The target was the bacterial small ribosomal subunit protein bS20.

Target sequence: MPHHKAYKKSMRKDARARQENRAYRSQMRSIVRKVRESRTQAEGQEVLRQAVSILDHLASKGVIHRNNASNHKSKLSQYVAKLPA

Starting antibody Fv, with each chain numbered sequentially: VH: EVQLQESGPSLVKPSQTLSLTCSVTGDSVSNEAWSWIRKFPGNKLEYMGYILHGGVTGYHPSLKSRISITRDTSKNQYYLQLNSVTTEDTATYYCARGSLEYWGQGTSVTVSS VL: DIVLTQSPATLSVTPGDSVSLSCRASQSVSKYLHWYQQKSHESPRLLIKYASQLASGIPSRFSGSGSGTDFTLSINSVETEDFGMYFCQQGSSPPLTFGGGTKLEIK

The two are predicted to dock like this:
């Protein structure tokens, strides 16, 4: 039955989307933690470059809003600027 | 304007613990990284260590077994403790903000019997 | 540890001369090299950050250049208030380290 197949496909799509969103949020938390664990501006700037790349990627996929990505980038950049030079 | 001032003893006996205080005005010790640097006779500078705004510390490896940097956010102060001092710890001690744009005046410490 | 070697150890000049001070790192520190001035009985003063950026309030006769392992602090037309010690400092890799200094003195 076509209706039954469409319903089952929608259920699997929703489950996959939930799993992907959990993975993306975990990736974002991990890179934010790495920035906050940086001990010098040099280390922090290297990790920040990676964090910016991840945040931009997540925004481009629509996982997070572009304003959310910009806010995180700004806060992380300010944090790195306060580390030992 | 950010200002830092060191305080503590000018003379410490060998094997004792050197304890110094940095009093900060114009900024919060919880918002920045804060450092201790010392200058030996002969004009050699050593970056002793720092405390980050989250409270995590980093120390020079040669001092790691004897150094402690702590803070008291309610007093807006941070501290240096250096255990088991010898005459080789005789130096002028500076507190500084982690970006090293702001330094205290320095305090001279002599380790002698 | 990254060793910073400053040369010369002492540089004797007349006011009005232009000078260059060298700092060489034992391994790359990228741009994370800073310069400080310390006059007698004073605390160090930040002059140059990130190899070439003039710190706030520092006269334009000071400039910095270099990247990686070789760095230069230049003073165009030395003034009498410029005599004192000059230190480089690397922020690239812990432990953070200072150079041995160059003394700039009046000839």
């Amino acid at each position: 039955m076509p209706h039954h197949k469409a319903y089952k496909k929608s259920m699997r799509k929703d489950a996959r989307a939930r799993q992907e969103n959990r993975a993306y949020r975990s990736q974002m938390r991990s890179i934010v933690r790495k920035v906050r664990e940086s001990r010098t501006q040099a280390e922090g700037q290297e990790v920040l470059r990676q964090a910016v790349s991840i945040l931009d990627h997540l925004a481009s996929k629509g996982v997070i809003h572009r304003n959310n990505a910009s806010n995180h980038k700004s806060k992380l950049s300010q944090y790195v600027a306060k580390l030992p030079a | 304007e950010v200002q830092l001032q060191e305080s503590g003893p000018s003379l410490v006996k060998p094997s004792q613990t050197l304890s110094l205080t940095c009093s900060v005005t114009g900024d919060s010790v919880s918002n920045e990284a804060w450092s201790w640097i010392r200058k030996f006779p002969g004009n050699k500078l050593e970056y002793m260590g720092y405390i980050l705004h989250g409270g995590v510390t980093g120390y020079h490896p040669s001092l790691k077994s004897r150094i402690s940097i702590t803070r008291d956010t309610s007093k807006n102060q941070y501290y240096l403790q250096l255990n088991s001092v010898t005459t080789e710890d005789t130096a002028t001690y500076y507190c500084a903000r982690g970006s090293l744009e702001y330094w205290g005046q320095g305090t001279s410490v002599t380790v002698s019997s | 540890d990254i060793v910073l070697t400053q040369s010369p150890a002492t540089l004797s000049v007349t006011p009005g001369d232009s000078v260059s001070l060298s700092c060489r790192a034992s391994q790359s520190v990228s741009k994370y090299l800073h310069w400080y001035q310390q006059k007698s009985h004073e605390s160090p003063r930040l002059l140059i950050k990130y190899a070439s950026q003039l710190a706030s309030g520092i006269p334009s006769r000071f400039s910095g250049s270099g990247s990686g392992t070789d760095f230069t602090l230049s003073i165009n037309s030395v003034e009498t208030e410029d005599f004192g010690m000059y230190f480089c400092q690397q922020g690239s890799s812990p432990p953070l380290t200072f150079g041995g200094g160059t003394k700039l003195e009046i000839k």

All binding outcomes here are predictions drawn from computed structures of the complex, and nothing was measured.

The first mutant combined light Tyr50 to Phe with light Gly91 to Ala, and the modelled interface deteriorated sharply from the starting design, the initial reference. Tyr50 had hydrogen-bonded to target Gln41, while Gly91 had grazed target Thr40, Ala42 and Ala85. The mutant could not be placed reliably, so either the missing hydroxyl or the added methyl might have been responsible.

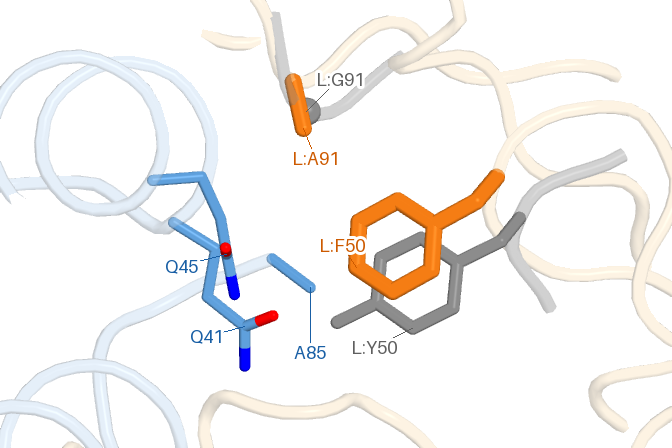
Light Tyr50 to Phe and Gly91 to Ala, with old side chains gray, new ones orange, and target Gln41, Gln45 and Ala85 blue. Dashes in these pictures mark polar contacts in a single prediction; the text goes by what most predictions agree on, which may be fewer bonds.

Pairing light Tyr50 to Phe with heavy Tyr59 to Phe left the modelled interface about the same. Heavy position 59 made no lasting contact either way, and light Phe50 only brushed target Gln41. The hydrogen bond therefore seemed dispensable, which shifted suspicion for the previous loss onto light Ala91.

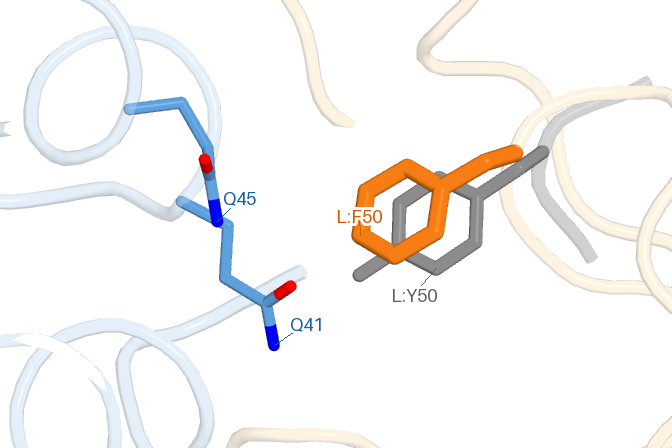
Light Tyr50 to Phe beside target Gln41 and Gln45.

With heavy Tyr50 to Gln and light Tyr50 to Ser, the modelled interface deteriorated greatly. The heavy tyrosine had rested against target Pro84, and the light one had bonded to target Gln41. No dependable pose emerged, perhaps because smaller polar side chains could not replace two broad aromatic surfaces.

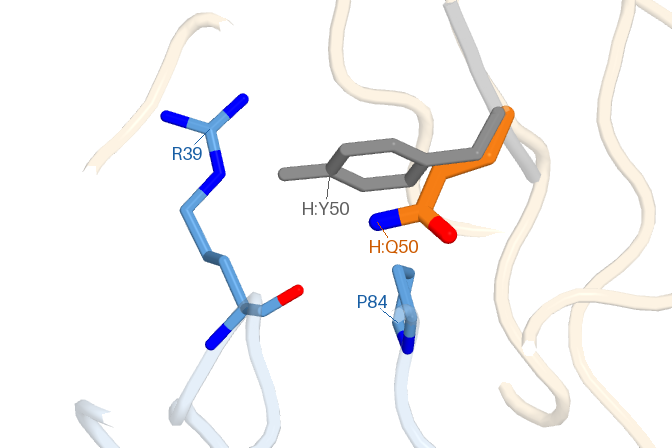
Heavy Tyr50 to Gln, overlaid on the earlier pose, near target Arg39 and Pro84.

Heavy His53 to Ile and heavy Gly98 to Ala together improved the modelled interface. In CDR-H2, His53 had lain against target Tyr79, and Ile53 reached target Lys82 as well, whose long hydrocarbon stem can suit a nonpolar neighbour. In CDR-H3, Ala98 kept the backbone hydrogen bond to target Ala85 and added contact with target Pro84, which heavy Ala33 relinquished. Heavy Asn31 also gained a backbone hydrogen bond to target Lys82. This mutant became the reference.

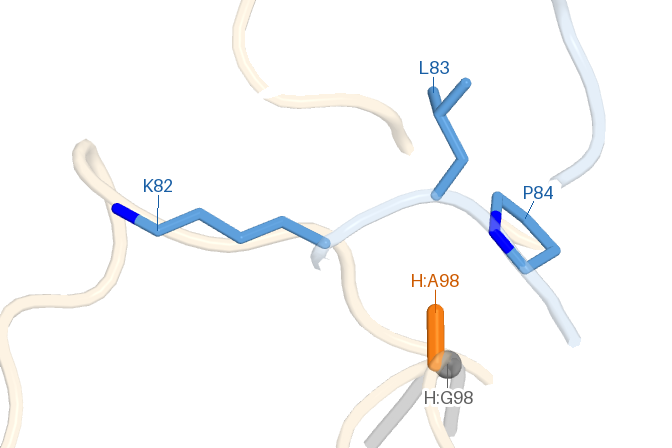
Heavy Gly98 to Ala beside target Lys82, Leu83 and Pro84.

The modelled interface deteriorated when heavy Asn31 to Ser accompanied heavy Tyr50 to Phe. Ser31 met target Arg49 in place of bonding to target Lys82, Phe50 moved from target Pro84 to Ala81, and heavy Leu52 lost target Arg39. These modest chemical changes apparently shifted how the binder sat, though neither could be blamed alone.

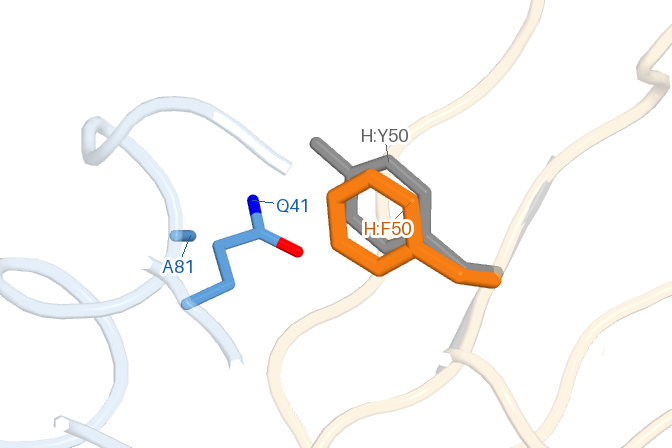
Heavy Tyr50 to Phe, with the old binder overlaid on the new pose, near target Gln41 and Ala81.

Heavy Tyr50 to Pro with light Leu96 to Tyr also made the modelled interface deteriorate. Pro50 lost the tyrosine's contact with target Pro84. Leu96 had only skimmed target Thr40, Pro84 and Ala85, whereas Tyr96 hydrogen-bonded to target Gln41 and leaned on Ala85. Those contacts belonged to a different pose and evidently did not repay what was lost.

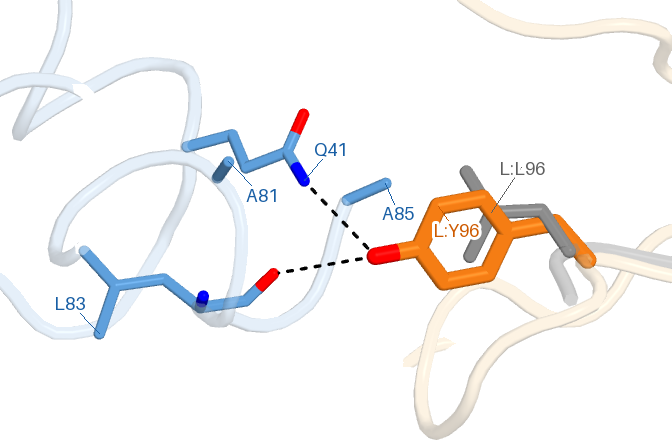
Light Leu96 to Tyr, with the old binder overlaid on the new pose, near target Gln41, Ala81, Leu83 and Ala85.

Heavy Val56 to Ser, together with the reversion of heavy Ala98 to Gly, left the modelled interface essentially unchanged. Position 56 stayed at the fringe of target Arg39. Gly98 kept the backbone bond to target Ala85, heavy Ala33 recovered target Pro84, and heavy Asn31 lost its bond to target Lys82. This suggested that Ile53 had mattered more than Ala98 in the earlier gain. The reference kept Ala98.

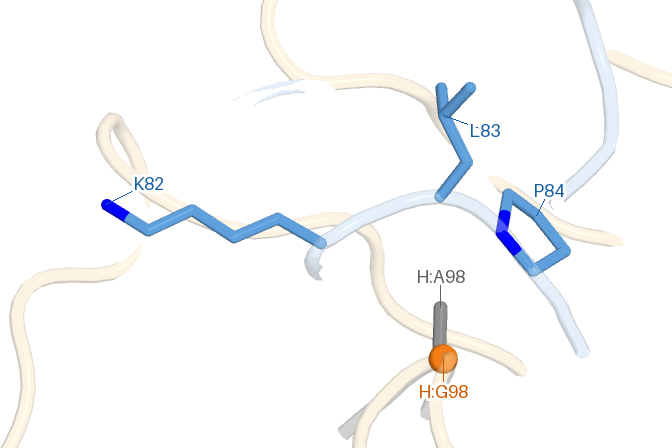
Heavy Ala98 to Gly beside target Lys82, Leu83 and Pro84.

Next came heavy Ser99 to Thr and light Pro94 to Met, and the modelled interface improved. Ser99 had made only glancing contacts, but Thr99, with its extra methyl, settled against target Lys82. In CDR-L3, Pro94 had contacted target Thr40, and the longer, flexible Met94 spanned Arg39, Thr40 and Pro84. Heavy Tyr50 took over target Arg39 from heavy Leu52, while light His34 lost its packing against target Ala85. Fuller side-chain packing plausibly explained the gain, and both replacements entered the reference.

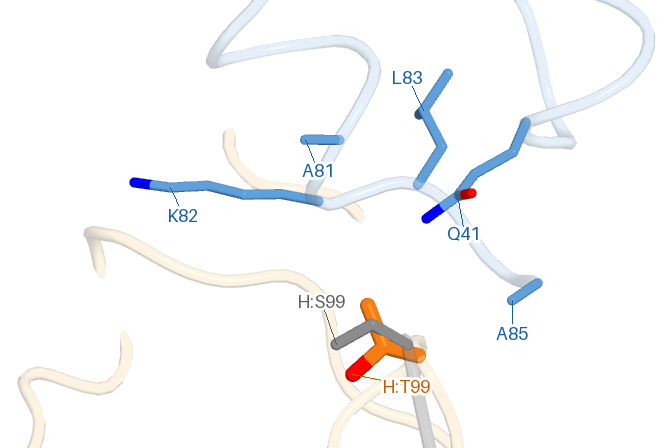
Heavy Ser99 to Thr among target Gln41, Ala81, Lys82, Leu83 and Ala85.

A large deterioration of the modelled interface followed heavy Glu32 to Arg with light Gln89 to Leu. Glu32 had lain against target Lys82. In an altered pose, Arg32 formed a salt bridge with target Glu46 but also approached the like-charged target Arg49. Leu89, lacking an amide, lost the hydrogen bond to the backbone of target Ala85. Either the charge reversal or that lost bond could have displaced the binder.

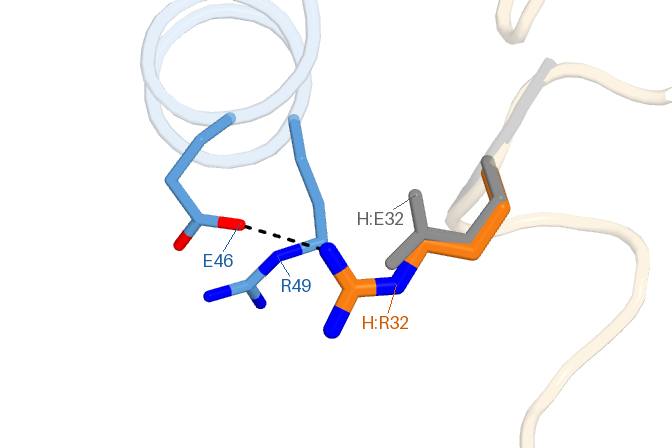
Heavy Glu32 to Arg, with the old binder overlaid on the new pose, near target Glu46 and Arg49.

Under light Gln89 to Ile and light Gly91 to Ile, the modelled interface deteriorated severely. The binding arrangement became uncertain. Isoleucine could not reproduce the glutamine's bond to target Ala85, and at position 91 it probably crowded the space beside target Thr40, Ala42 and Ala85.

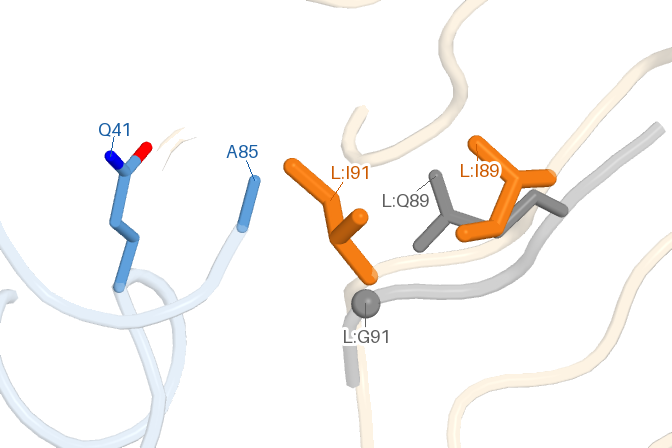
Light Gln89 to Ile and Gly91 to Ile near target Gln41 and Ala85.

Heavy Tyr50 to Trp plus light Gly91 to Phe brought another steep deterioration of the modelled interface. Tyr50 had fitted against target Arg39 and Pro84, and Gly91 had lain near target Ala85. With no trustworthy pose to inspect, excess bulk at one or both sites was only an inference.

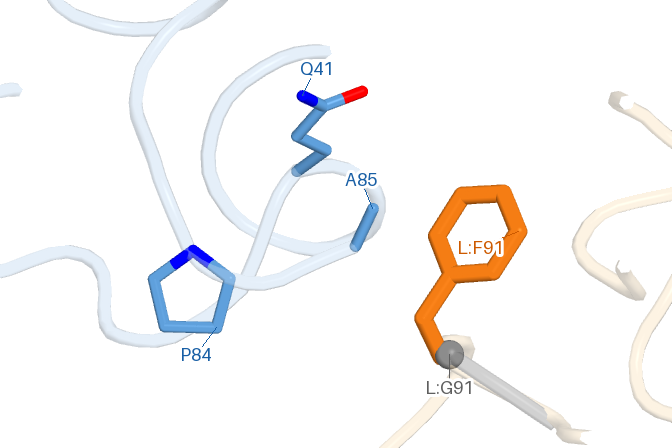
Light Gly91 to Phe, overlaid on the earlier pose, near target Gln41, Pro84 and Ala85.

When heavy Ile53 to Gln was combined with light Gly91 to Trp, the modelled interface deteriorated drastically. Again the binder found no convincing placement. Gln53 put a polar amide where isoleucine had covered target Tyr79 and Lys82, but Trp91 might have sufficed, since every mutant with a side chain there had fared this poorly.

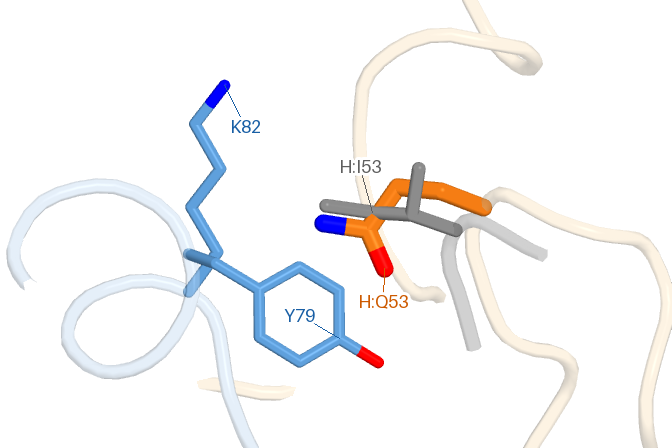
Heavy Ile53 to Gln, overlaid on the earlier pose, near target Tyr79 and Lys82.

The modelled interface held steady with heavy Ile53 to Val and light Tyr32 to Ala. The shorter Val53 kept target Lys82 but lost Tyr79, and Ala32 scarcely reached target Ala42, where the tyrosine had rested. Heavy Leu52 regained target Arg39 and light Ser92 made a backbone hydrogen bond to target Thr40, possibly offsetting those losses.

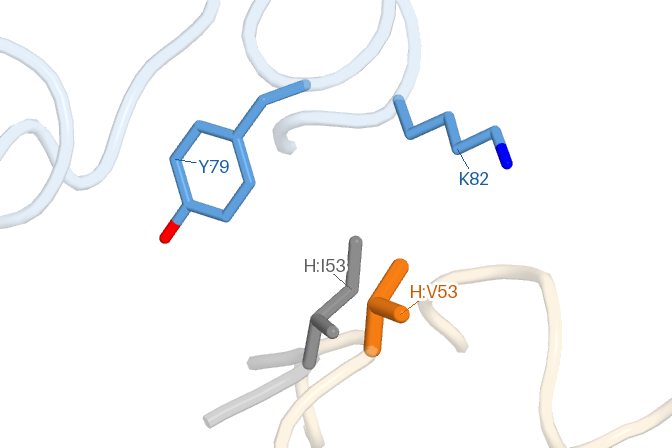
Heavy Ile53 to Val beside target Tyr79 and Lys82.

Light Tyr50 to Asn and light Gln89 to Asp caused the modelled interface to deteriorate. Neither shorter side chain kept its predecessor's hydrogen bond, to target Gln41 and Ala85 respectively. Heavy Tyr50 lost target Arg39, and light Met94 lost target Arg39 and Pro84. A new salt bridge between heavy Glu32 and target Lys82 apparently could not compensate.

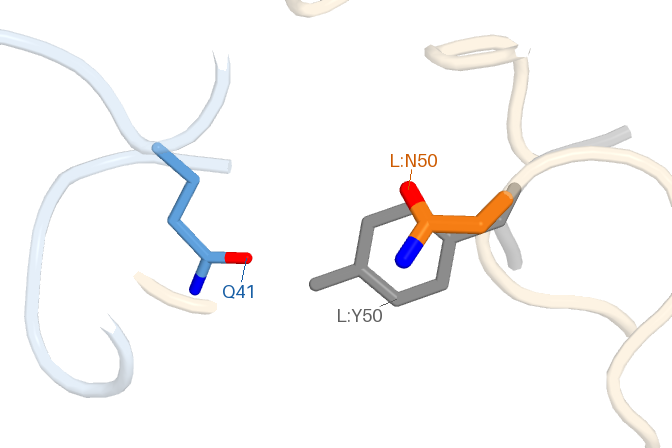
Light Tyr50 to Asn beside target Gln41.

Heavy Leu100 to Gln with light Met94 to Leu made no appreciable difference to the modelled interface. Gln100 just reached target Ala85, where leucine had made no lasting contact. Leu94 held target Arg39 and Thr40 but not Pro84, and heavy Tyr50 lost target Arg39. Meanwhile heavy Glu32 formed a salt bridge with target Lys82 and light His34 nestled against target Ala85, so gains and losses seemed to balance.

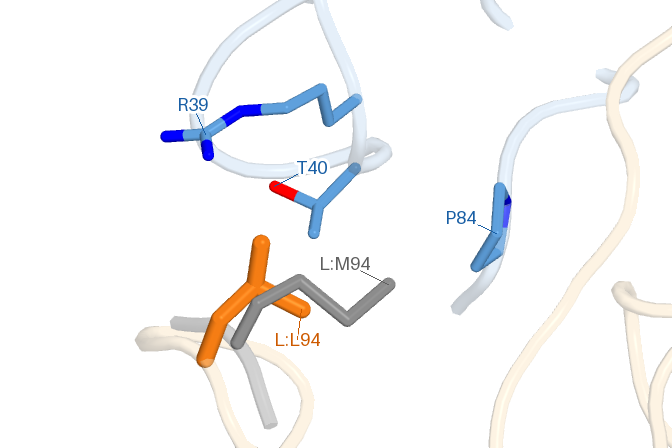
Light Met94 to Leu beside target Arg39, Thr40 and Pro84.

The best design overall carried heavy His53 to Ile, Gly98 to Ala and Ser99 to Thr, with light Pro94 to Met. Its modelled interface was confidently predicted and greatly improved over the start.

Final sequence: VH: EVQLQESGPSLVKPSQTLSLTCSVTGDSVSNEAWSWIRKFPGNKLEYMGYILIGGVTGYHPSLKSRISITRDTSKNQYYLQLNSVTTEDTATYYCARATLEYWGQGTSVTVSS VL: DIVLTQSPATLSVTPGDSVSLSCRASQSVSKYLHWYQQKSHESPRLLIKYASQLASGIPSRFSGSGSGTDFTLSINSVETEDFGMYFCQQGSSMPLTFGGGTKLEIK

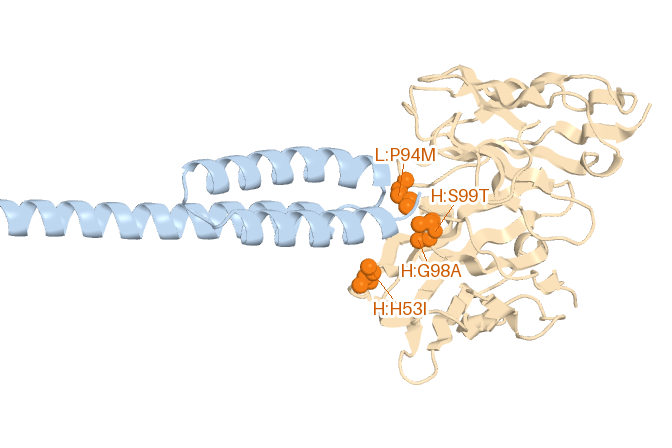
The final complex, with the target pale blue, the binder pale orange, and side chains that differ from the start as orange spheres.

The predictions favored a binder that gripped the target's last residues, Lys82 to Ala85, along with the stretch from Arg39 to Ala42. The backbone of target Ala85 took hydrogen bonds from light His34, light Gln89 and the backbone of heavy residue 98, which could be Ala or Gly. Around target Lys82, the preferred residues were acidic Glu32, a branched nonpolar Ile or Val at 53, and Thr99, all on the heavy chain. Target Arg39 and Pro84 were best served by heavy Tyr50 and a sizeable nonpolar residue at light 94, where Met and Leu fared similarly. Heavy Leu52 covered target Leu83 and Pro84. Near target Gln41, an aromatic ring at light 50 appeared to matter more than its hydroxyl.

Although the replacements always came in pairs, the predictions argued against any side chain at light 91, against replacing heavy Tyr50 or light Gln89, and, more tentatively, against a positive charge at heavy 32.